# Side-chain replacements in a minibinder against nitrogen regulation protein C

The target is nitrogen regulation protein C from Alcaligenaceae, or possibly one domain of it.

Target sequence: MKTNSFNKKQATEKHVKANKADEENKLTNKNRPFTMDLMTNREREIFLLIKKGLTSKECAIALDLSVRTVEVHRTNLIQKYNVKNIVELVFRINQEERIKNKHP

Starting binder sequence: MSEEDEEVIEEFRLLLRLMITDFDEFMRWLRERGEDDDEDIEEYIREFMATFGKFVKSYLRILRN

Structure prediction before any mutation:
């Protein structure tokens, strides 16, 4: 399934240097584990707030960032983990954490 | 209801909230474009429903076990 234009468009609006980093990550690991260890510090901060139900605007206020900066990090997370949207990423991270907690 | 079941249900509730937030962001994106594209709307809705169905199946399986 292709990423819809909504998610794709947000990435291209900020474009260039961030996109190159994301492309490199995609090419190096297609079976990326769903752990937060792969996130940058900023990506992790934003992701944890998203898990709490905050919008991009609310994340921007909480972290003293622009909304566009938060949206760029959101798109980077989507591309890094090769998921369709941020909700799928949260689901998969939670699922992986449940598996890890069940390990004897 | 066990403590584990409560955590799973709360997780599902939070995922639903995230889906609503994502829908609101999509609607904002559409309004900023100034025109509707039926294909973009249809594609988004199709992905939204597929994601929801996946969550429902997964969480029902967890709760039944």
């Amino acid at each position: 399934m292709k990423t819809n234009s909504f998610n794709k468009k947000q990435a291209t609006e900020k474009h260039v240097k961030a996109n190159k980093a994301d492309e490199e990550n995609k090419l190096t690991n297609k079976n990326r584990p769903f752990t937060m260890d792969l996130m940058t510090n900023r990506e992790r901060e934003i992701f944890l707030l998203i898990k709490k139900g905050l919008t991009s605007k609310e994340c921007a206020i909480a972290l003293d960032l622009s909304v566009r900066t938060v949206e760029v990090h959101r798109t980077n997370l989507i591309q890094k983990y090769n998921v369709k949207n941020i909700v799928e990423l949260v689901f998969r991270i939670n699922q992986e954490e449940r598996i890890k907690n069940k390990h004897p | 209801m066990s403590e584990e079941d409560e955590e799973v249900i709360e997780e599902f509730r939070l995922l639903l909230r995230l889906m609503i937030t994502d829908f609101d962001e999509f609607m904002r994106w559409l309004r900023e474009r100034g025109e509707d594209d039926d294909e973009d709307i249809e594609e988004y809705i199709r992905e939204f429903m597929a994601t929801f169905g996946k969550f429902v199946k997964s969480y029902l399986r967890i709760l039944r076990n």

All structures and binding changes described here are computational predictions, not experimental observations.

## 1. F55P

The replacement F55P, in helix 2 of the binder, is predicted to destabilize the complex greatly. F55 lies against target V87, E88 and F91, whereas the proline candidate has no reliable placement on the target. Proline removes the aromatic ring and lacks the backbone NH needed for helical hydrogen bonding, so both packing and helix shape may suffer. The starting design remains the running best.

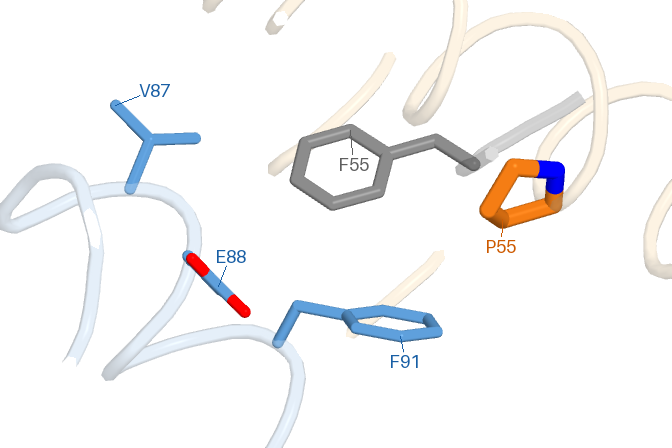
F55P near target V87, E88 and F91, with the variant overlaid on the earlier pose, the old side chain gray, the new one orange and target residues blue. In every panel, a dashed line is a polar contact in that particular model; a bond that most other predictions lack is treated as absent in the text.

## 2. E11K and D40Y

With E11K in helix 1 and D40Y in helix 2, the candidate is much less likely to bind, by the model. Binder E11 forms a hydrogen bond with target N94 and a salt bridge with R98, while binder D40 hydrogen-bonds to target S5. The candidate yields no dependable arrangement. Lysine would bring positive charge toward R98, and tyrosine may be too large beside S5, but their effects cannot be separated. Neither is kept.

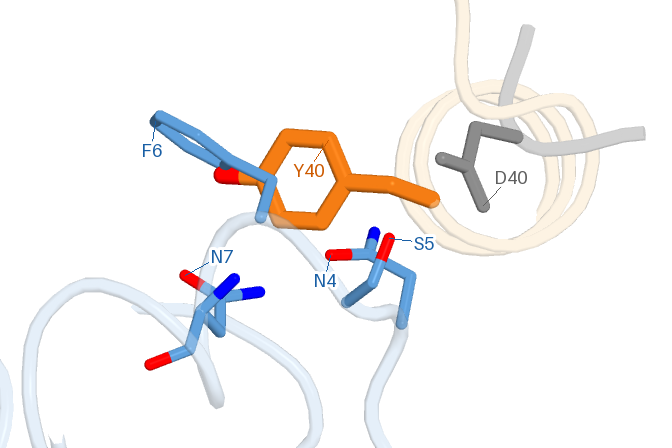
D40Y beside target N4, S5, F6 and N7, with the variant superimposed on the earlier pose.

## 3. T21L

T21L, in helix 1, is predicted to be neutral. The threonine touches target T55, and the leucine touches G53 instead. Elsewhere, binder E43 gains a contact with target T3 and a hydrogen bond to the backbone of N4. Position 21 appears to exchange one modest contact for another, and the running best retains threonine.

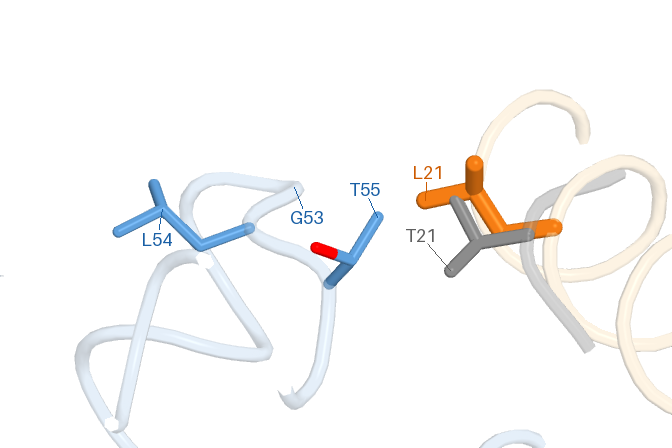
T21L with target G53, L54 and T55.

## 4. Y59D

Y59D, in helix 2, gives a candidate that is far inferior by the score. The tyrosine rests on target F91, and with aspartate the model cannot settle on a binding position. A short, charged side chain is probably a poor substitute for a broad ring against this hydrophobic surface. Y59 stays.

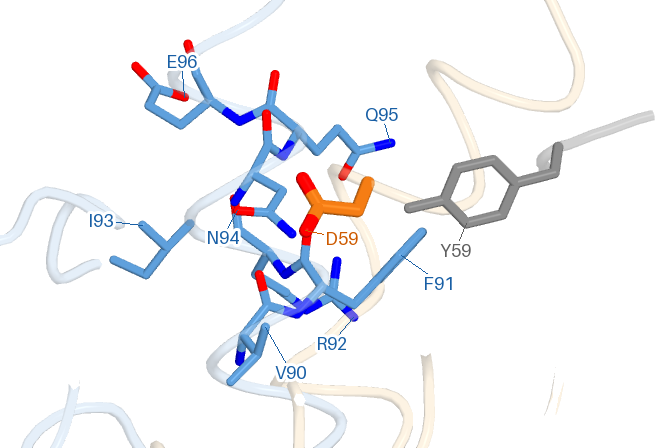
Y59D facing the target stretch from V90 to E96, with the variant overlaid on the earlier pose.

## 5. R17K and M19L

Together, R17K and M19L in helix 1 are predicted to stabilize the complex greatly. Binder R17 only grazes target K52 and G53, whereas K17 sits against G53. Position 19 moves the other way: methionine contacts target V87, but leucine only brushes it. The salt bridges from binder D22 to target R74 and from binder K54 to target E88 disappear.

Both replacements are conservative, preserving positive charge at 17 and hydrophobicity at 19. The contacts do not explain so large a gain, and neither replacement can be credited alone. This candidate becomes the running best.

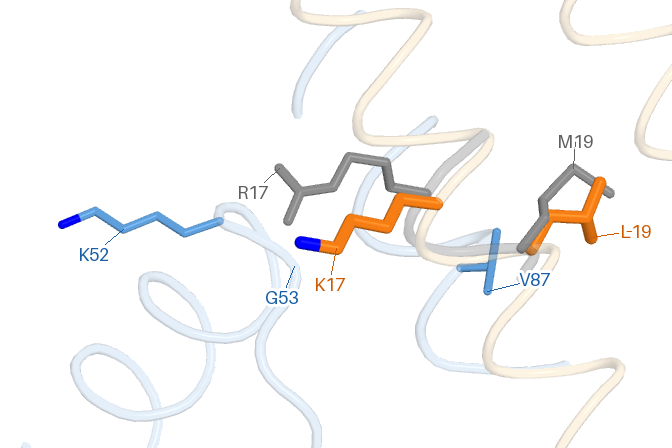
R17K and M19L with target K52, G53 and V87.

## 6. E11L and I62A

The pairing of E11L in helix 1 with I62A in helix 2 is predicted to be strongly deleterious. Both original residues meet target R98, E11 through its charge and I62 through packing, and E11 also touches N94. No trustworthy complex emerges for the candidate. Leucine cannot form a salt bridge and alanine offers little surface, so R98 may lose support from both helices. The pair is discarded.

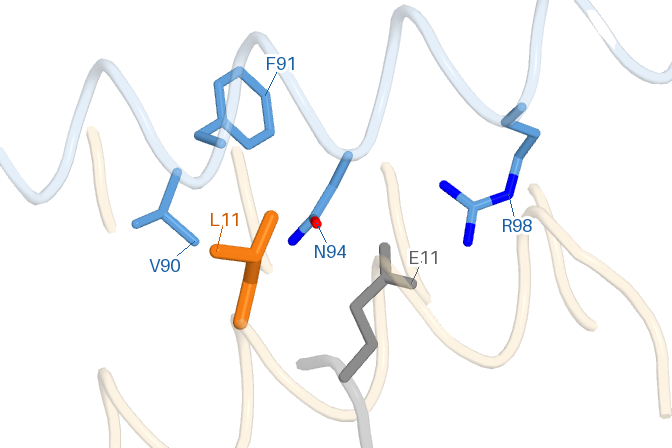
E11L near target V90, F91, N94 and R98, with the variant superimposed on the earlier pose.

## 7. E43Y

By the model, E43Y in helix 2 makes the binder much less likely to bind. E43 lies against target N4 and hydrogen-bonds to its backbone, while Y43 makes only glancing contact with S5 and N7. The binder shifts: its E25 gains a hydrogen bond to the backbone of target S56, but its K17 leaves target G53 and its Y44 leaves target F6. A rigid ring seems to fit this polar loop poorly, with consequences across the interface. E43 is retained.

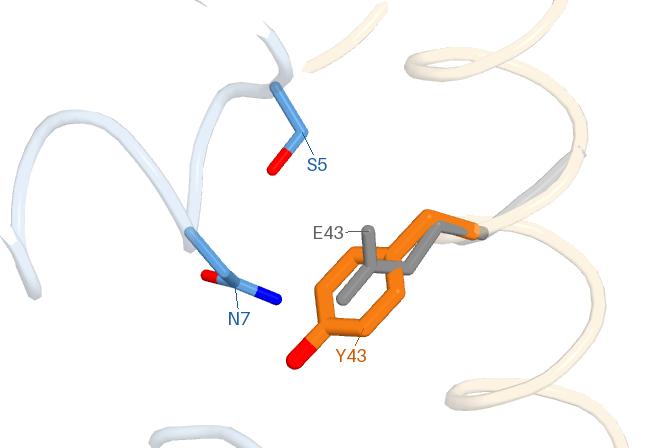
E43Y with target S5 and N7, with the earlier binder overlaid on the new pose.

## 8. S58Y

S58Y, in helix 2, is predicted to be beneficial. The serine touches target F91 and hydrogen-bonds to Q95. Tyrosine gives up that bond but spreads across F91, Q95 and R98, while binder K54 loses contact with F91. The larger ring probably covers more of the target helix, as an aromatic face suits both phenylalanine and the long side chains of glutamine and arginine. S58Y joins R17K and M19L in the running best.

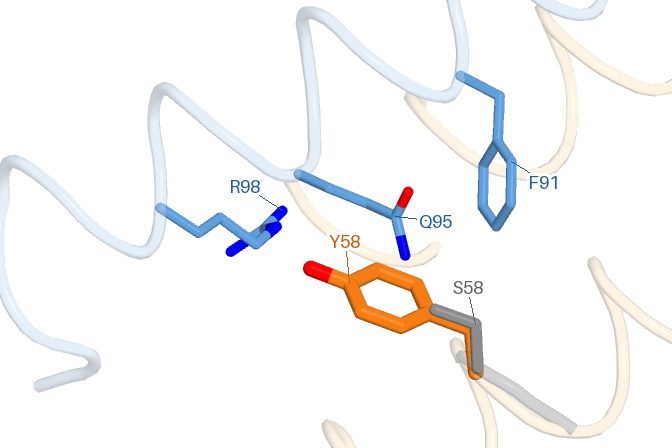
S58Y with target F91, Q95 and R98.

## 9. Y59Q

A candidate carrying Y59Q is predicted to form a far less stable complex. Y59 still contacts target F91 in the running best, and glutamine leaves the binder's placement uncertain. Because glutamine is uncharged, the similar result with aspartate is unlikely to reflect charge alone. Loss of the ring against F91 fits both results, and the tyrosine is kept.

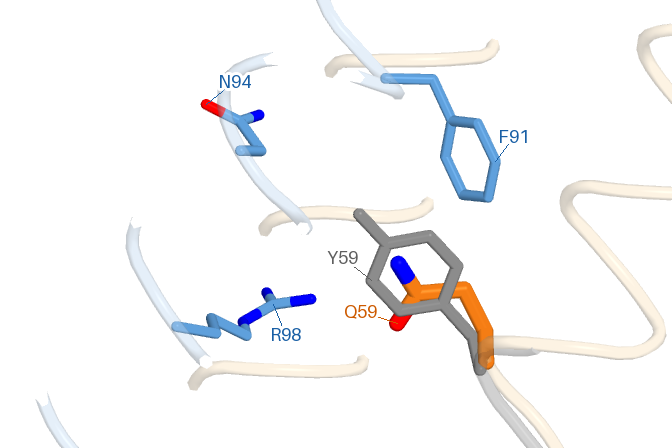
Y59Q with target F91, N94 and R98.

## 10. F26L and Y59E

Combining F26L in helix 1 with Y59E in helix 2 produces a candidate far inferior by the score. Each removes a ring that meets a target phenylalanine: F26 contacts F6, and Y59 contacts F91. The model finds no convincing way to dock the result. Given the other polar replacements at 59, Y59E could account for the decline, which leaves the effect of F26L unknown. Neither is carried forward.

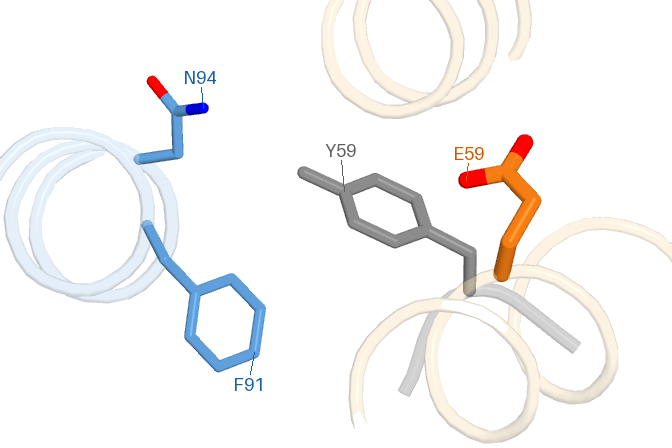
Y59E near target F91 and N94, with the variant overlaid on the earlier pose.

## 11. E11R and E47K

E11R in helix 1 and E47K in helix 2 are together predicted to destabilize the complex severely. Binder E11 pairs with target R98 and touches N94, while binder E47 pairs with target K84 and hydrogen-bonds to N7. The candidate has no well-defined bound position. Each reversal would put like charges where a salt bridge stood, although the share of each is unresolved. Both glutamates stay.

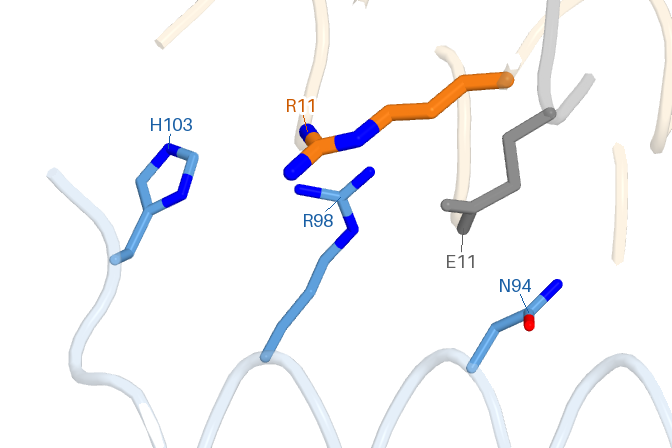
E11R near target N94, R98 and H103, with the variant superimposed on the earlier pose.

## 12. E25W and I62Y

The model rates a candidate with E25W in helix 1 and I62Y in helix 2 as much less likely to bind. In the running best, E25 touches target F6 and forms a salt bridge with R74, and I62 rests against target R98. The candidate's position on the target is unreliable. Either rigid ring might crowd its surroundings, but the cause cannot be assigned. The running best is unchanged.

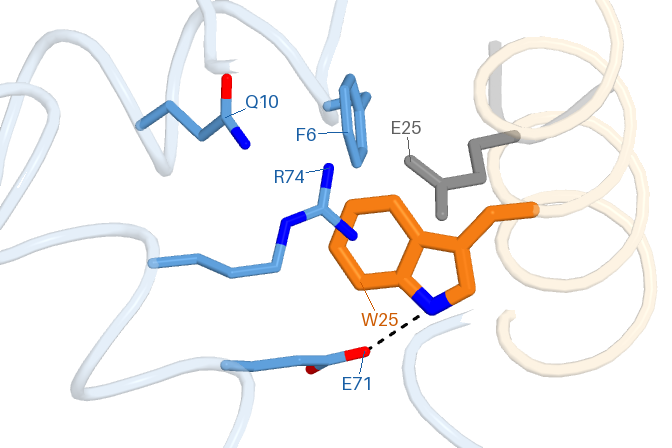
E25W with target F6, Q10, E71 and R74.

## 13. V8I

V8I, in helix 1, leaves predicted stability about the same. Valine and isoleucine both only skim target R98, so the added carbon has little to pack against. Elsewhere, binder Y58 gains a hydrogen bond to R98, and binder K54 approaches the similarly charged target R92. These changes may offset each other, and V8 is retained.

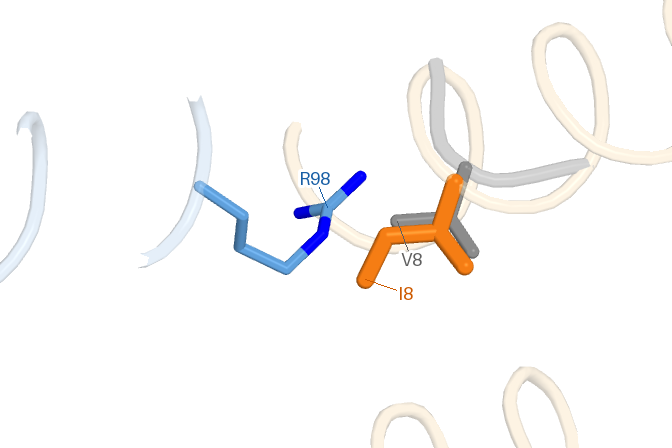
V8I beside target R98.

## 14. E11Q

On its own, E11Q in helix 1 is predicted to be strongly deleterious. Glutamine loses the salt bridge to target R98 and keeps only faint contact with N94. Binder K17, L18 and E25 lose their packing against target G53, I50 and F6, respectively. In exchange, E25 reaches target T55 and the backbone of S56, and binder K54 pairs with target E88.

Glutamine has nearly the shape of glutamate, so the comparison points to the negative charge as the important feature. That inference also fits the candidates with lysine, leucine or arginine here, though each carries a second replacement. E11 stays.

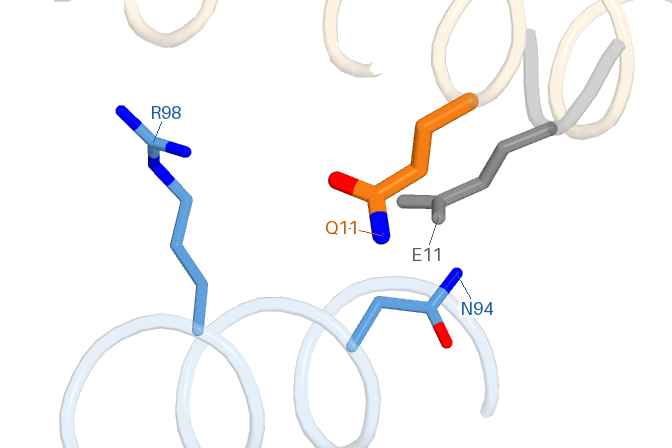
E11Q with target N94 and R98.

## 15. E25R

The E25R candidate, altered in helix 1, is superior by the score. Glutamate touches target F6 and pairs with R74. Arginine keeps the F6 contact, lies along R74 and forms a salt bridge with target E71 instead. Binder E43 loses its hydrogen bond to the backbone of target N4.

The new salt bridge and added packing apparently outweigh the nearness of two positive charges. The R74 salt bridge is thus replaceable, so its loss alone need not explain the earlier tryptophan candidate. E25R enters the running best.

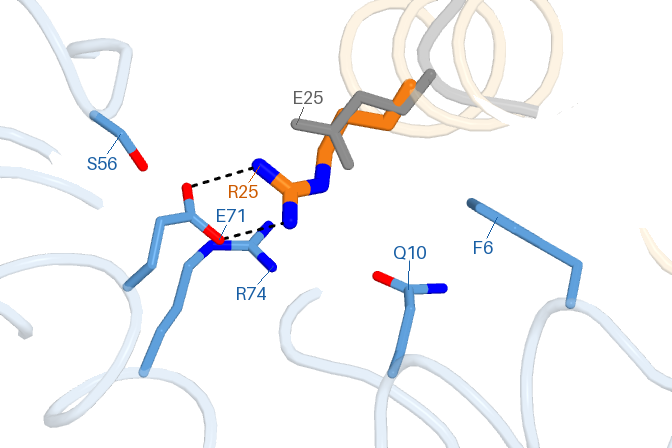
E25R with target F6, Q10, S56, E71 and R74.

## 16. L15V

Shortening the side chain with L15V, in helix 1, is predicted to destabilize the complex greatly. Leucine nestles against target V90 and F91, but valine makes only marginal contact with V87, V90 and N94. Binder K54 regains contact with F91, evidently without compensating. Hydrophobicity alone seems insufficient: valine has less reach and is also less favorable in a helix. L15 is kept.

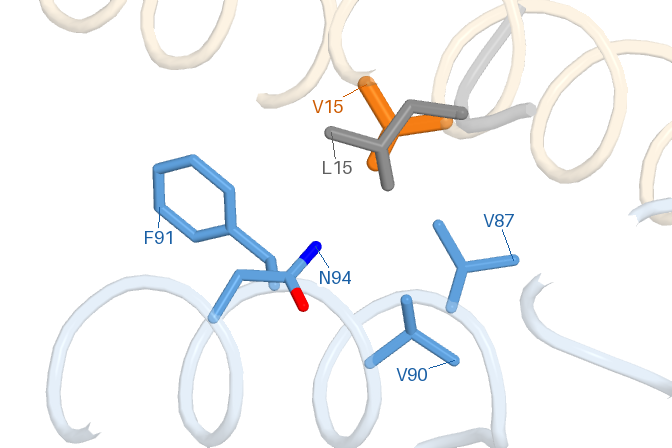
L15V with target V87, V90, F91 and N94.

## 17. D5K

D5K, near the start of helix 1, is predicted to be neutral. Neither side chain makes lasting contact with the target, which probably explains why this charge reversal is tolerated. It is not carried forward.

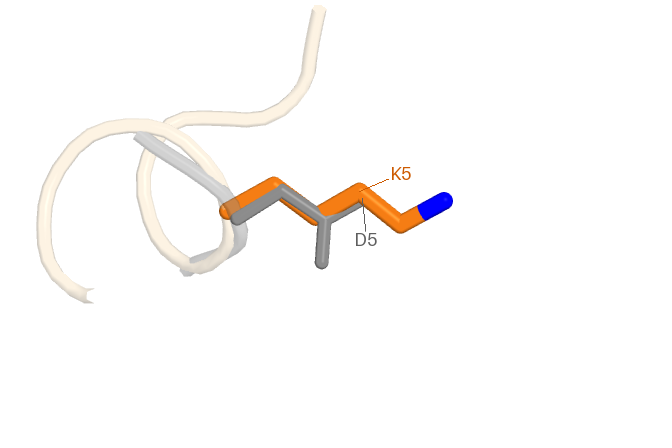
D5K, with no target residue close enough to be drawn.

## The final design and what the target favors

The best design overall is candidate 15, which carries R17K, M19L, E25R and S58Y. By the model, it is much more likely to bind than the starting design, and its interface is predicted with confidence.

Final binder sequence: MSEEDEEVIEEFRLLLKLLITDFDRFMRWLRERGEDDDEDIEEYIREFMATFGKFVKYYLRILRN

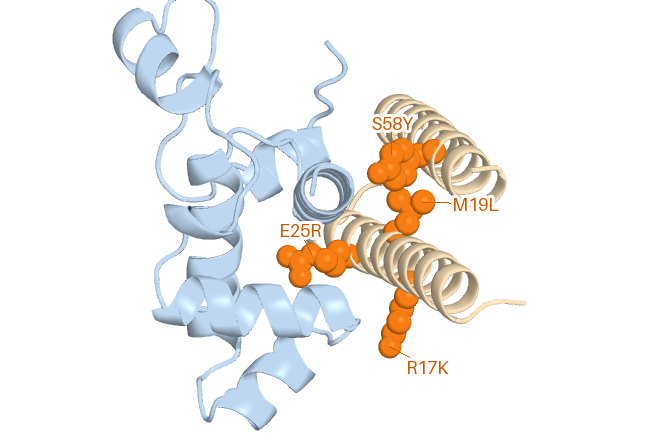
The whole final complex, with the target pale blue, the binder pale orange and side chains that differ from the start shown as orange spheres.

The predictions favor thorough coverage of the hydrophobic surface formed by target V87, V90 and F91. This calls for leucine at binder position 15 and aromatic rings at 55, 58 and 59, with L18 contacting target I50 and V90 alongside. At the other patch, binder F26, W29 and Y44 gather around target F6, although none is tested alone.

Around these patches, the model prefers charges matched to their local partners: glutamate at binder 11 for target R98, and arginine at 25 for target E71. Binder E47 pairs with target K84, though the evidence for its importance comes only from a double replacement. Glutamate is preferred to tyrosine at 43, beside target N4, and K17 and L19 are favored as a pair. Positions 5, 8 and 21 tolerate the replacements tried.

The predictions argue against removing the negative charge at 11, shortening L15, placing proline at 55, or exchanging the ring at 59 for a smaller polar side chain.